Client: The target is a lumazine-binding protein from Flavobacteriaceae: MKYTLLFFSMFISTLSISQESLSTANGKIIVGIFMNGYQAGDTLKMKSVMHPNMTMQRAYLSEEQENLLLYIKSSDLLNYAANAGKKLVWEEKLTDYIVNSDGNIAHIWVSYEYYKDGKFNHCGANSFTLVYTDESWKILNIIDSIRIGSCNKE

The starting nanobody, numbered sequentially like the target, is: EVQLVESGGGLVQPGRSLTLSCAASGFISEKVIMGWYRQAPGKQRELVAAILNKHELYADSVKGRFTISRDNAKNSIYLQMNSLRPEDTALYYCARPPPRGAGDDEFYWGQGTQVTVSS

Structure prediction before any mutation:
């Protein structure tokens, strides 16, 4: 009688999932999904790239020449998009992107020109802060800055 | 490493349709952005369409005419191109934008499939 007990050594290979920085191309797509959702009134599309605790502000110059900051709740932004989607008569043309990323945070600077009824109205910039959480990049904060007049100053 | 292979290109008349296919050699999560890009002679590559999960993004020039879709069971993405125009003539690439870095030289590209729209 020969009985050979073979201890089967289970080799457990752990795959190291490295956190990868946000590329410029992926940053453009994430912002594009958000903006397309906003323009179309598609709040599910917007939420797909939003952090649940996303915050938004608008920095602007008042008629009295004061620099002011308006706080916009993300729920109010979503409600506005949902209710205004069929009535939007404006168009934002995104002109330049700058993506900076390190580890699990990223920043996207987006320049835009705003047109109403086909006519230039103003330009501005959006500052997007993103975080990598739950295996995806999510927008955590947006600051919109509006400028009236020339978009390129020399 | 994931390899991407495009197919379905060809010569067609204006107003006709084509379906491009892109098969990936390995698993691609729905959380990974996939896209179709095109490059006409003498021009830079441009985004045509992208998909993240179920959400689609299109270039303005193709919106309403082109549809991107994903079949996870076949590890593939598709581009349905309707109402083709001569200006859609280009080499079409399936791509996964790089998760790291910036610029076109870090893309994972397929070899491309030619679409020619000629009257």
């Amino acid at each position: 009688m020969k009985y050979t007990l073979l201890f089967f050594s289970m080799f457990i290979s752990t795959l190291s999932i490295s956190q990868e920085s946000l590329s410029t191309a992926n940053g453009k797509i994430i912002v594009g999904i958000f903006m397309n959702g906003y323009q179309a009134g598609d709040t599910l599309k917007m939420k797909s790239v939003m952090h649940p605790n996303m915050t938004m502000q608008r920095a602007y110059l008042s008629e009295e020449q004061e620099n002011l900051l308006l706080y916009i709740k993300s729920s109010d932004l979503l409600n506005y998009a949902a209710n205004a989607g069929k009535k939007l008569v404006w168009e934002e043309k995104l002109t330049d992107y700058i993506v900076n990323s390190d580890g699990n945070i990223a920043h996207i600077w987006v320049s835009y020109e705003y047109y109403k009824d086909g006519k230039f109205n103003h330009c501005g910039a959006n500052s997007f802060t993103l975080v990598y959480t739950d295996e995806s990049w999510k927008i955590l904060n947006i600051i919109d800055s509006i400028r009236i007049g020339s978009c390129n100053k020399e | 490493e994931v390899q991407l292979v495009e197919s379905g290109g060809g010569l067609v008349q204006p107003g006709r349709s084509l379906t491009l296919s892109c098969a990936a050699s390995g698993f691609i999560s729905e959380k990974v952005i996939m896209g179709w890009y095109r490059q006409a002679p003498g021009k830079q590559r441009e985004l045509v369409a992208a998909i993240l999960n179920k959400h689609e993004l299109y270039a303005d020039s193709v919106k309403g005419r082109f549809t991107i879709s994903r079949d996870n069971a076949k590890n593939s993405i598709y581009l349905q191109m309707n109402s083709l125009r001569p200006e859609d003539t280009a080499l079409y690439y399936c791509a996964r934008p790089p998760p790291r870095g910036a610029g076109d030289d870090e893309f994972y590209w397929g070899q491309g499939t030619q679409v020619t729209v000629s009257s």

Consultant: All structures and binding effects here come from computed models of the complex, not from measurements.

Client: The first step changes the binder's glutamate 56 to proline and glutamate 106 to alanine. What happens?

Consultant: Glu56, in CDR2, hydrogen-bonds through its backbone to target Lys45, while Glu106, in CDR3, has no lasting contact. Predicted affinity increases, and this design becomes the baseline. Pro56 keeps the bond and Ala106 stays free of steady contact. Proline may stiffen the loop in a useful shape, but neither substitution can be credited alone.

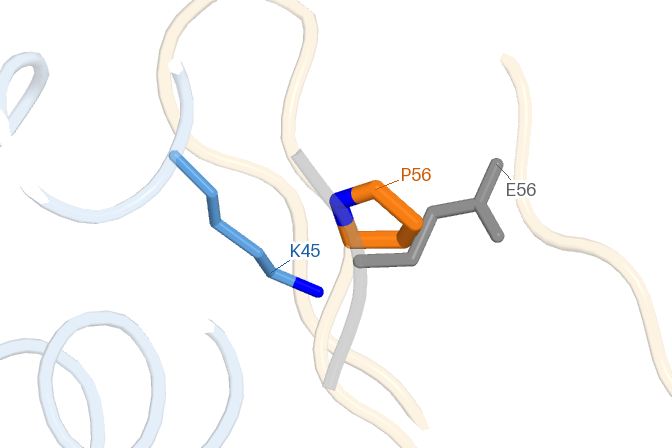
Glutamate 56 to proline beside target Lys45, with the old side chain gray, the new one orange and the target blue. In every panel, a dashed line is a polar contact in that particular model; some don't hold up in repeat predictions, and the text doesn't count them.

Client: What about glycine 101 to threonine with aspartate 104 to threonine?

Consultant: In CDR3, Gly101 shares a backbone hydrogen bond with target Gln19, and Asp104 rests against and hydrogen-bonds to target Thr24. Predicted binding is essentially unchanged, so the baseline stays. The threonines only graze target Ser21 and Thr24, suggesting that the lost bonds contribute little.

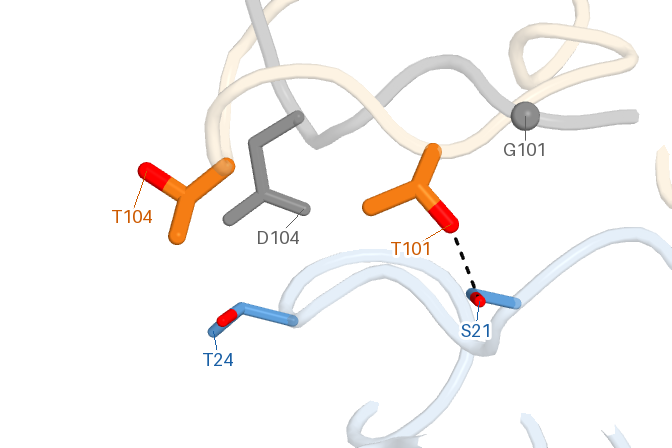
Glycine 101 to threonine and aspartate 104 to threonine near target Ser21 and Thr24, with the old binder overlaid on the new pose.

Client: And arginine 100 to lysine with aspartate 104 to asparagine?

Consultant: Arg100, in CDR3, lies against target Glu20 and hydrogen-bonds to target Tyr132; Asp104 holds target Thr24. The variant scores about level with the baseline and is not kept. Lys100 skims target Ser18, Glu20 and Ser21, and the new asparagine skims target Thr24 and Ala25. A new salt bridge from binder Lys31 to target Glu135 may offset the losses.

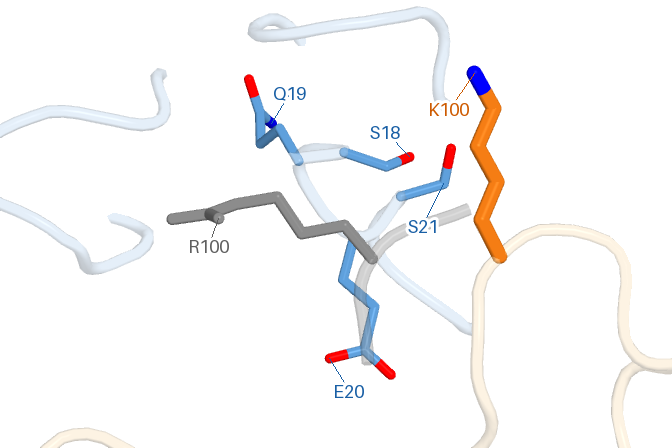
Arginine 100 to lysine near target Ser18 through Ser21, with the old binder overlaid on the new pose.

Client: How do lysine 31 to isoleucine and leucine 52 to methionine fare?

Consultant: Lys31, in CDR1, hydrogen-bonds to the backbone of target Asp134 and leans on its neighbour Glu135. Leu52, in CDR2, meets target Ile33. Predicted affinity decreases sharply, and the pair is dropped. The binder has no reliable placement, so new contacts cannot be read. Isoleucine's side chain cannot make lysine's bond, though methionine could also be responsible.

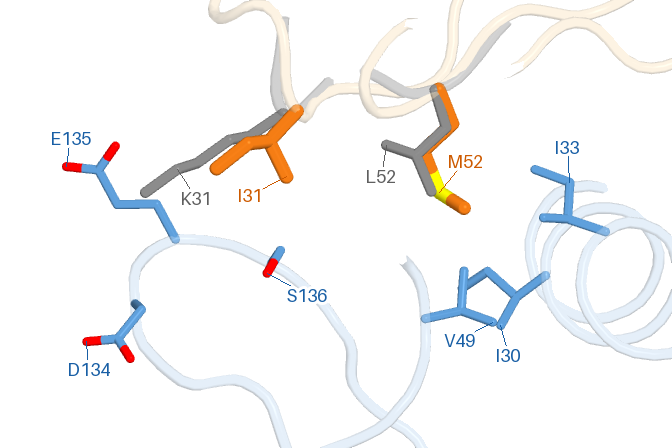
Lysine 31 to isoleucine and leucine 52 to methionine, overlaid on the earlier pose near target Ile33, Asp134 and Glu135.

Client: What follows from changing the binder's isoleucine 33 to histidine and leucine 57 to phenylalanine?

Consultant: Both face a target helix: Ile33, in CDR1, touches its Asn26 and Ile29, and Leu57, in CDR2, its Ile29 and Gly32. The modelled interaction gets much weaker, so neither is kept. The binding position becomes uncertain. Polar or bulkier rings may fit poorly around target Ile29.

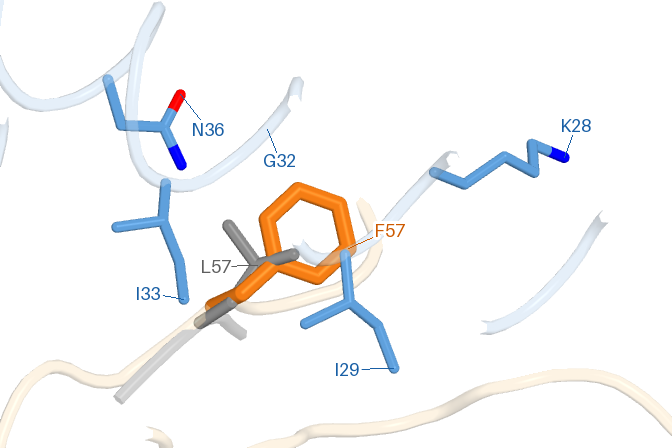
Leucine 57 to phenylalanine near target Ile29, Gly32 and Asn36.

Client: What does proline 98 to arginine do alone?

Consultant: Pro98, in CDR3, has no persistent target contact. Predicted binding is reduced, and proline stays. Arg98 brushes target Glu20 and Ser23, and binder Arg100 gains a hydrogen bond to target Ser21. These contacts do not explain the decline; proline may support the loop's shape.

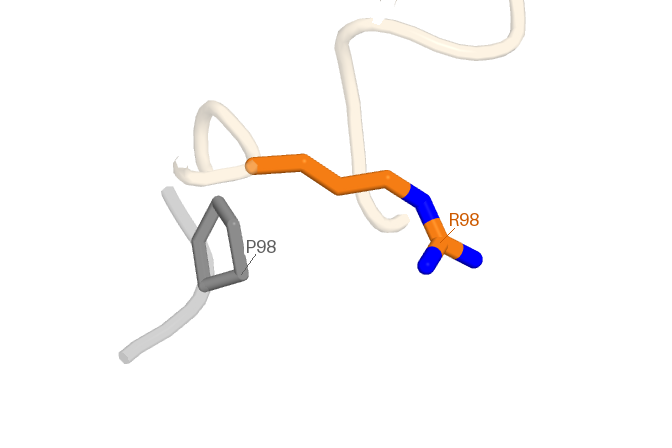
Proline 98 to arginine, with no target residue close enough to draw.

Client: And lysine 31 to leucine?

Consultant: This replaces the side chain that meets target Asp134 and Glu135. It scores far below the baseline and is discarded. No dependable pose emerges, but the single substitution suggests that this acidic target loop favors a long, positively charged hydrogen-bond donor.

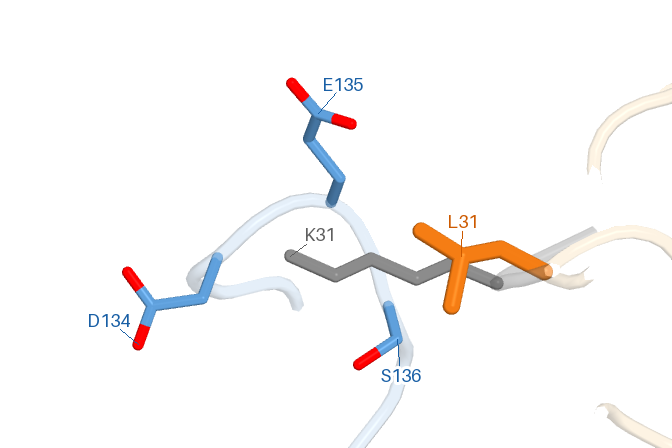
Lysine 31 to leucine near target Asp134, Glu135 and Ser136.

Client: What about arginine 100 to tyrosine with glycine 101 to histidine?

Consultant: Arg100 contacts target Glu20 and Tyr132, and Gly101 bonds to target Gln19. The step is predicted to weaken binding and is not adopted. Tyr100 only brushes target Gln19 through Ser21, and His101 that same serine. Losing both residues' hydrogen bonds may explain it.

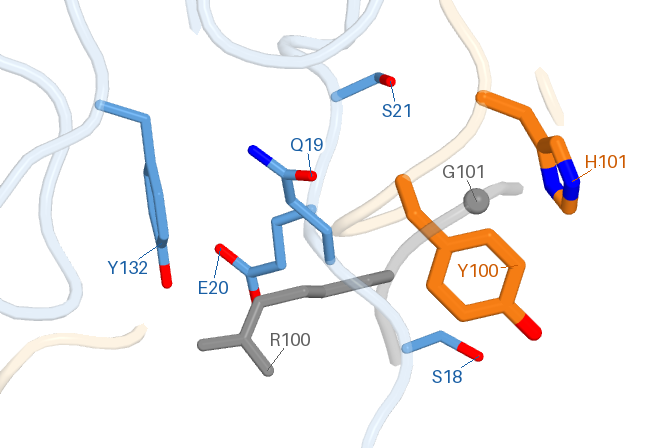
Arginine 100 to tyrosine and glycine 101 to histidine near target Gln19, Glu20, Ser21 and Tyr132.

Client: And proline 56 to alanine with leucine 57 to valine?

Consultant: Pro56 bonds to target Lys45, and Leu57 covers target Ile29 and Gly32. Predicted affinity decreases greatly, leaving the baseline in place. The modelled pose is unreliable. A looser backbone, a shorter side chain at 57, or both could be the cause.

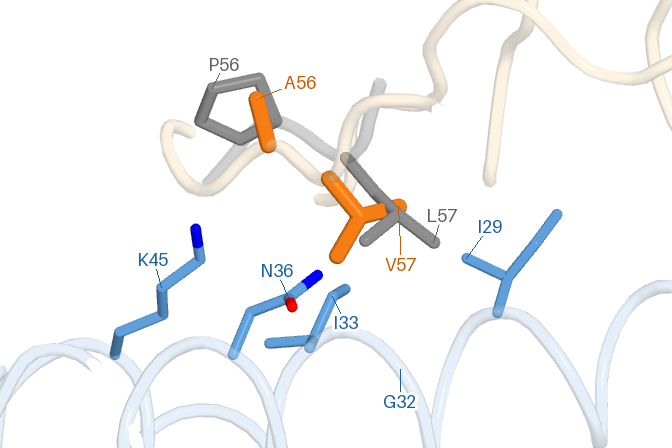
Proline 56 to alanine and leucine 57 to valine near target Ile29, Gly32 and Lys45.

Client: How about histidine 55 to phenylalanine with alanine 102 to serine?

Consultant: His55, in CDR2, sits against target Leu44, Lys45 and Ser48, while Ala102, in CDR3, grazes target Ser21. Predicted binding is improved, and both substitutions join the baseline. Phe55 keeps the same partners, and Ser102 has no steady contact at this stage. A more hydrophobic ring plausibly suits the target's leucine and the carbon chain of its lysine, although this step does not isolate it.

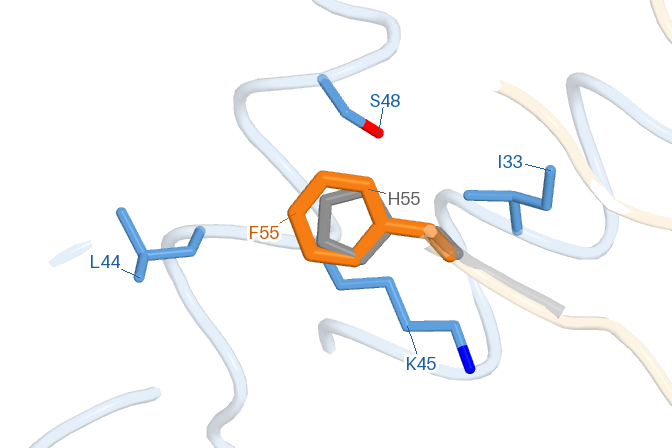
Histidine 55 to phenylalanine near target Leu44, Lys45 and Ser48.

Client: What comes of lysine 31 to asparagine with leucine 57 to glutamine?

Consultant: Lys31 reaches target Asp134 and Glu135, and Leu57 target Ile29 and Gly32. The pair scores far below the baseline and is set aside. Without a trustworthy pose, I can only infer that asparagine lacks reach and charge, or that glutamine is too polar for the helix face.

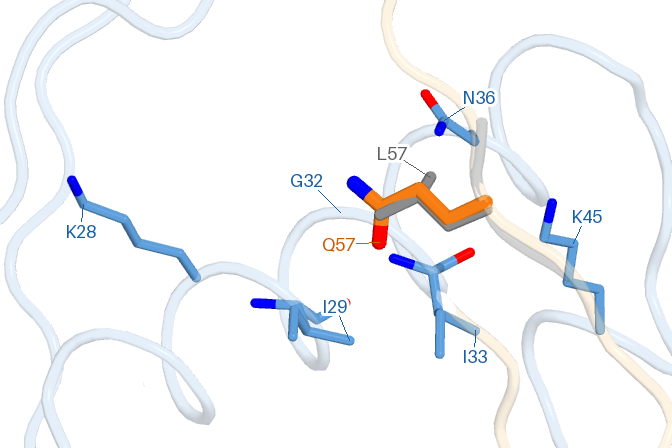
Leucine 57 to glutamine near target Ile29, Gly32 and Asn36.

Client: And proline 97 to alanine?

Consultant: Pro97, in CDR3, presses against target Asn26. The modelled interaction gets much stronger, making this the baseline. Ala97 itself hardly reaches that asparagine, but binder Arg100 now hydrogen-bonds to target Asn104, lies against target Tyr132 and bonds through its backbone to target Trp137. Removing proline's constraint probably lets the loop settle more favorably.

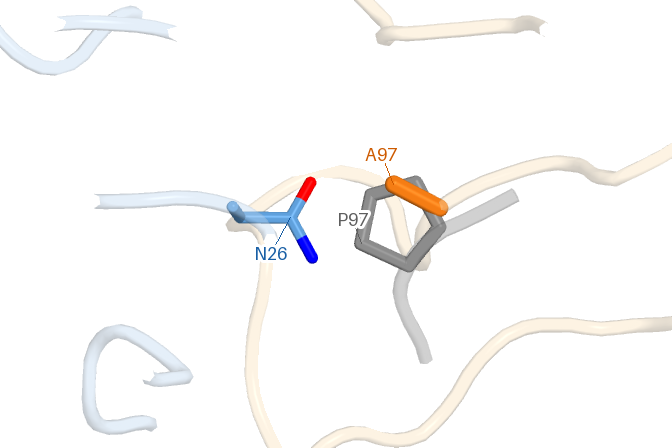
Proline 97 to alanine beside target Asn26.

Client: What about arginine 100 to glutamine with phenylalanine 107 to tryptophan?

Consultant: Arg100 has those partners plus target Glu20, and Phe107, in CDR3, rests on target Ala25 and Asn26. Predicted binding is greatly reduced, so both are rejected. Gln100 retains only target Tyr132, Trp107 meets target Ala25 and Ile29, and binder Gly101 loses a backbone bond with target Ser23. The loop's network seems to unravel, through either substitution or both.

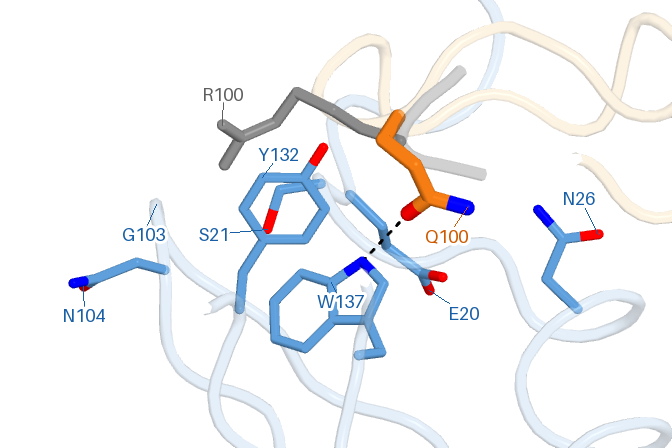
Arginine 100 to glutamine near target Glu20, Asn104, Tyr132 and Trp137.

Client: And phenylalanine 55 to tyrosine with leucine 57 to aspartate?

Consultant: Phe55 contacts target Leu44, Lys45 and Ser48, and Leu57 target Ile29 and Gly32. Predicted affinity decreases steeply, and the baseline stands. Tyr55 keeps the same neighbours, whereas Asp57 trades target Ile29 for a hydrogen bond to target Asn36. Binder Phe107 also loses target Asn26. The contacts point toward aspartate as the cause.

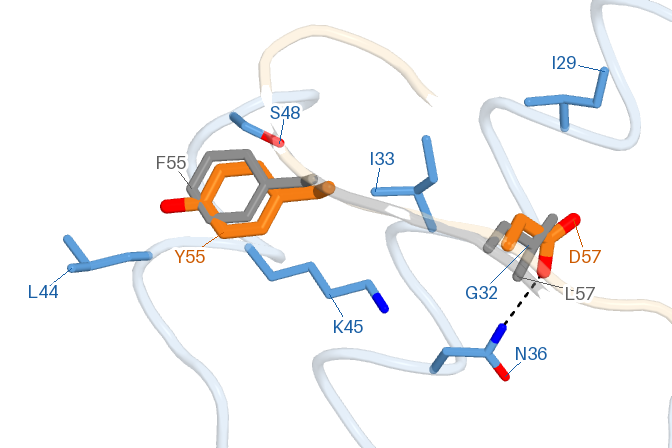
Phenylalanine 55 to tyrosine and leucine 57 to aspartate near target Ile29, Asn36, Leu44 and Lys45.

Client: What does leucine 57 to aspartate do by itself?

Consultant: Replacing just this partner of target Ile29 and Gly32 is predicted to weaken binding severely, so leucine stays. Asp57 again touches target Gly32 and bonds to target Asn36, which apparently cannot repay the lost hydrophobic contact with Ile29. Aspartate alone suffices for a large loss, leaving tyrosine's effect unresolved.

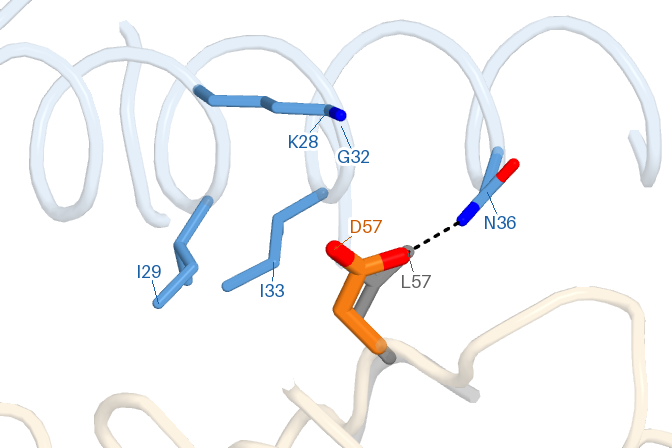
Leucine 57 to aspartate near target Ile29, Gly32 and Asn36.

Client: And alanine 97 to valine with phenylalanine 107 to isoleucine?

Consultant: Ala97 grazes target Asn26, and Phe107 contacts target Ala25 and Asn26. Predicted binding is about unchanged, and the pair is not carried forward. Val97 covers both target residues, Ile107 only Ala25. The binder's Pro98, Pro99 and Arg100 gain hydrogen bonds to target Asn26, Trp137 and Glu20 respectively, while Arg100 and Gly101 lose backbone bonds to target Trp137 and Ser23. The exchanges appear to balance.

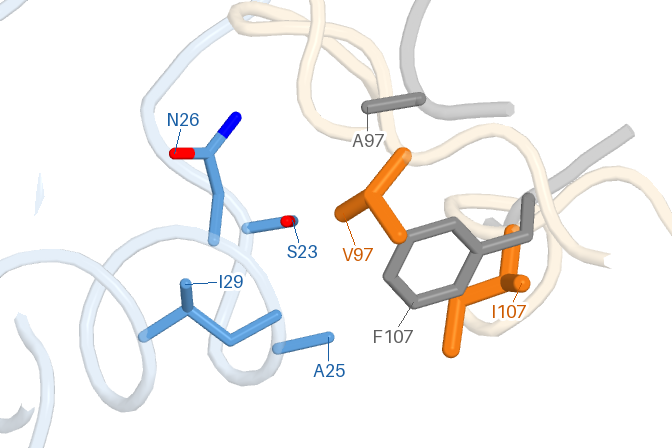
Alanine 97 to valine and phenylalanine 107 to isoleucine near target Ala25 and Asn26.

Client: Which design is best overall?

Consultant: The one carrying Phe55, Pro56, Ala97, Ser102 and Ala106, which scores far above the start and has a confidently predicted interface: EVQLVESGGGLVQPGRSLTLSCAASGFISEKVIMGWYRQAPGKQRELVAAILNKFPLYADSVKGRFTISRDNAKNSIYLQMNSLRPEDTALYYCARAPPRGSGDDAFYWGQGTQVTVSS

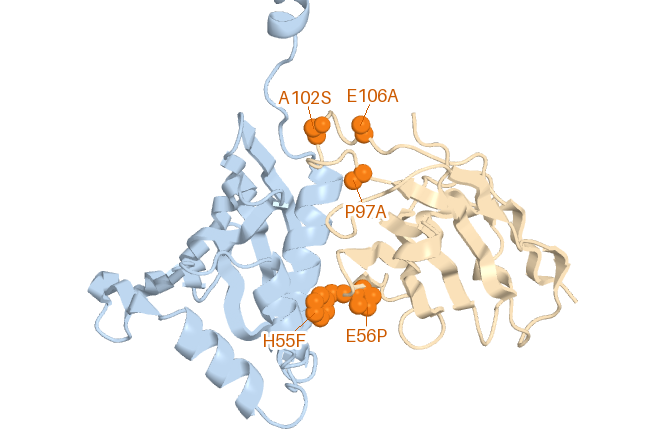
The final complex, with the target pale blue, the binder pale orange and the substituted side chains as orange spheres.

Client: So what does this target want from a binder?

Consultant: The predictions favor hydrophobic cover for its helices: binder Ile33, Ala50 and Leu57 around target Ile29, Leu52 on target Ile33, Phe55 by target Leu44, and Phe107 on target Ala25, where isoleucine is tolerated alongside Val97. Pro56 adds a backbone bond to target Lys45.

They also favor long, positive side chains: Lys31 at target Asp134 and Glu135, and Arg100 among target Glu20, Asn104, Tyr132 and Trp137. Nearby, Gly101 bonds to target Ser23 and Ser102 now meets target Glu20. CDR3 scores better with alanine than proline at 97, yet with proline than arginine at 98.

The clearest things to avoid are leucine at 31 and aspartate at 57. Every other replacement at those positions, and every uncharged one at 100, also lowers predicted affinity, though that evidence comes only from paired substitutions.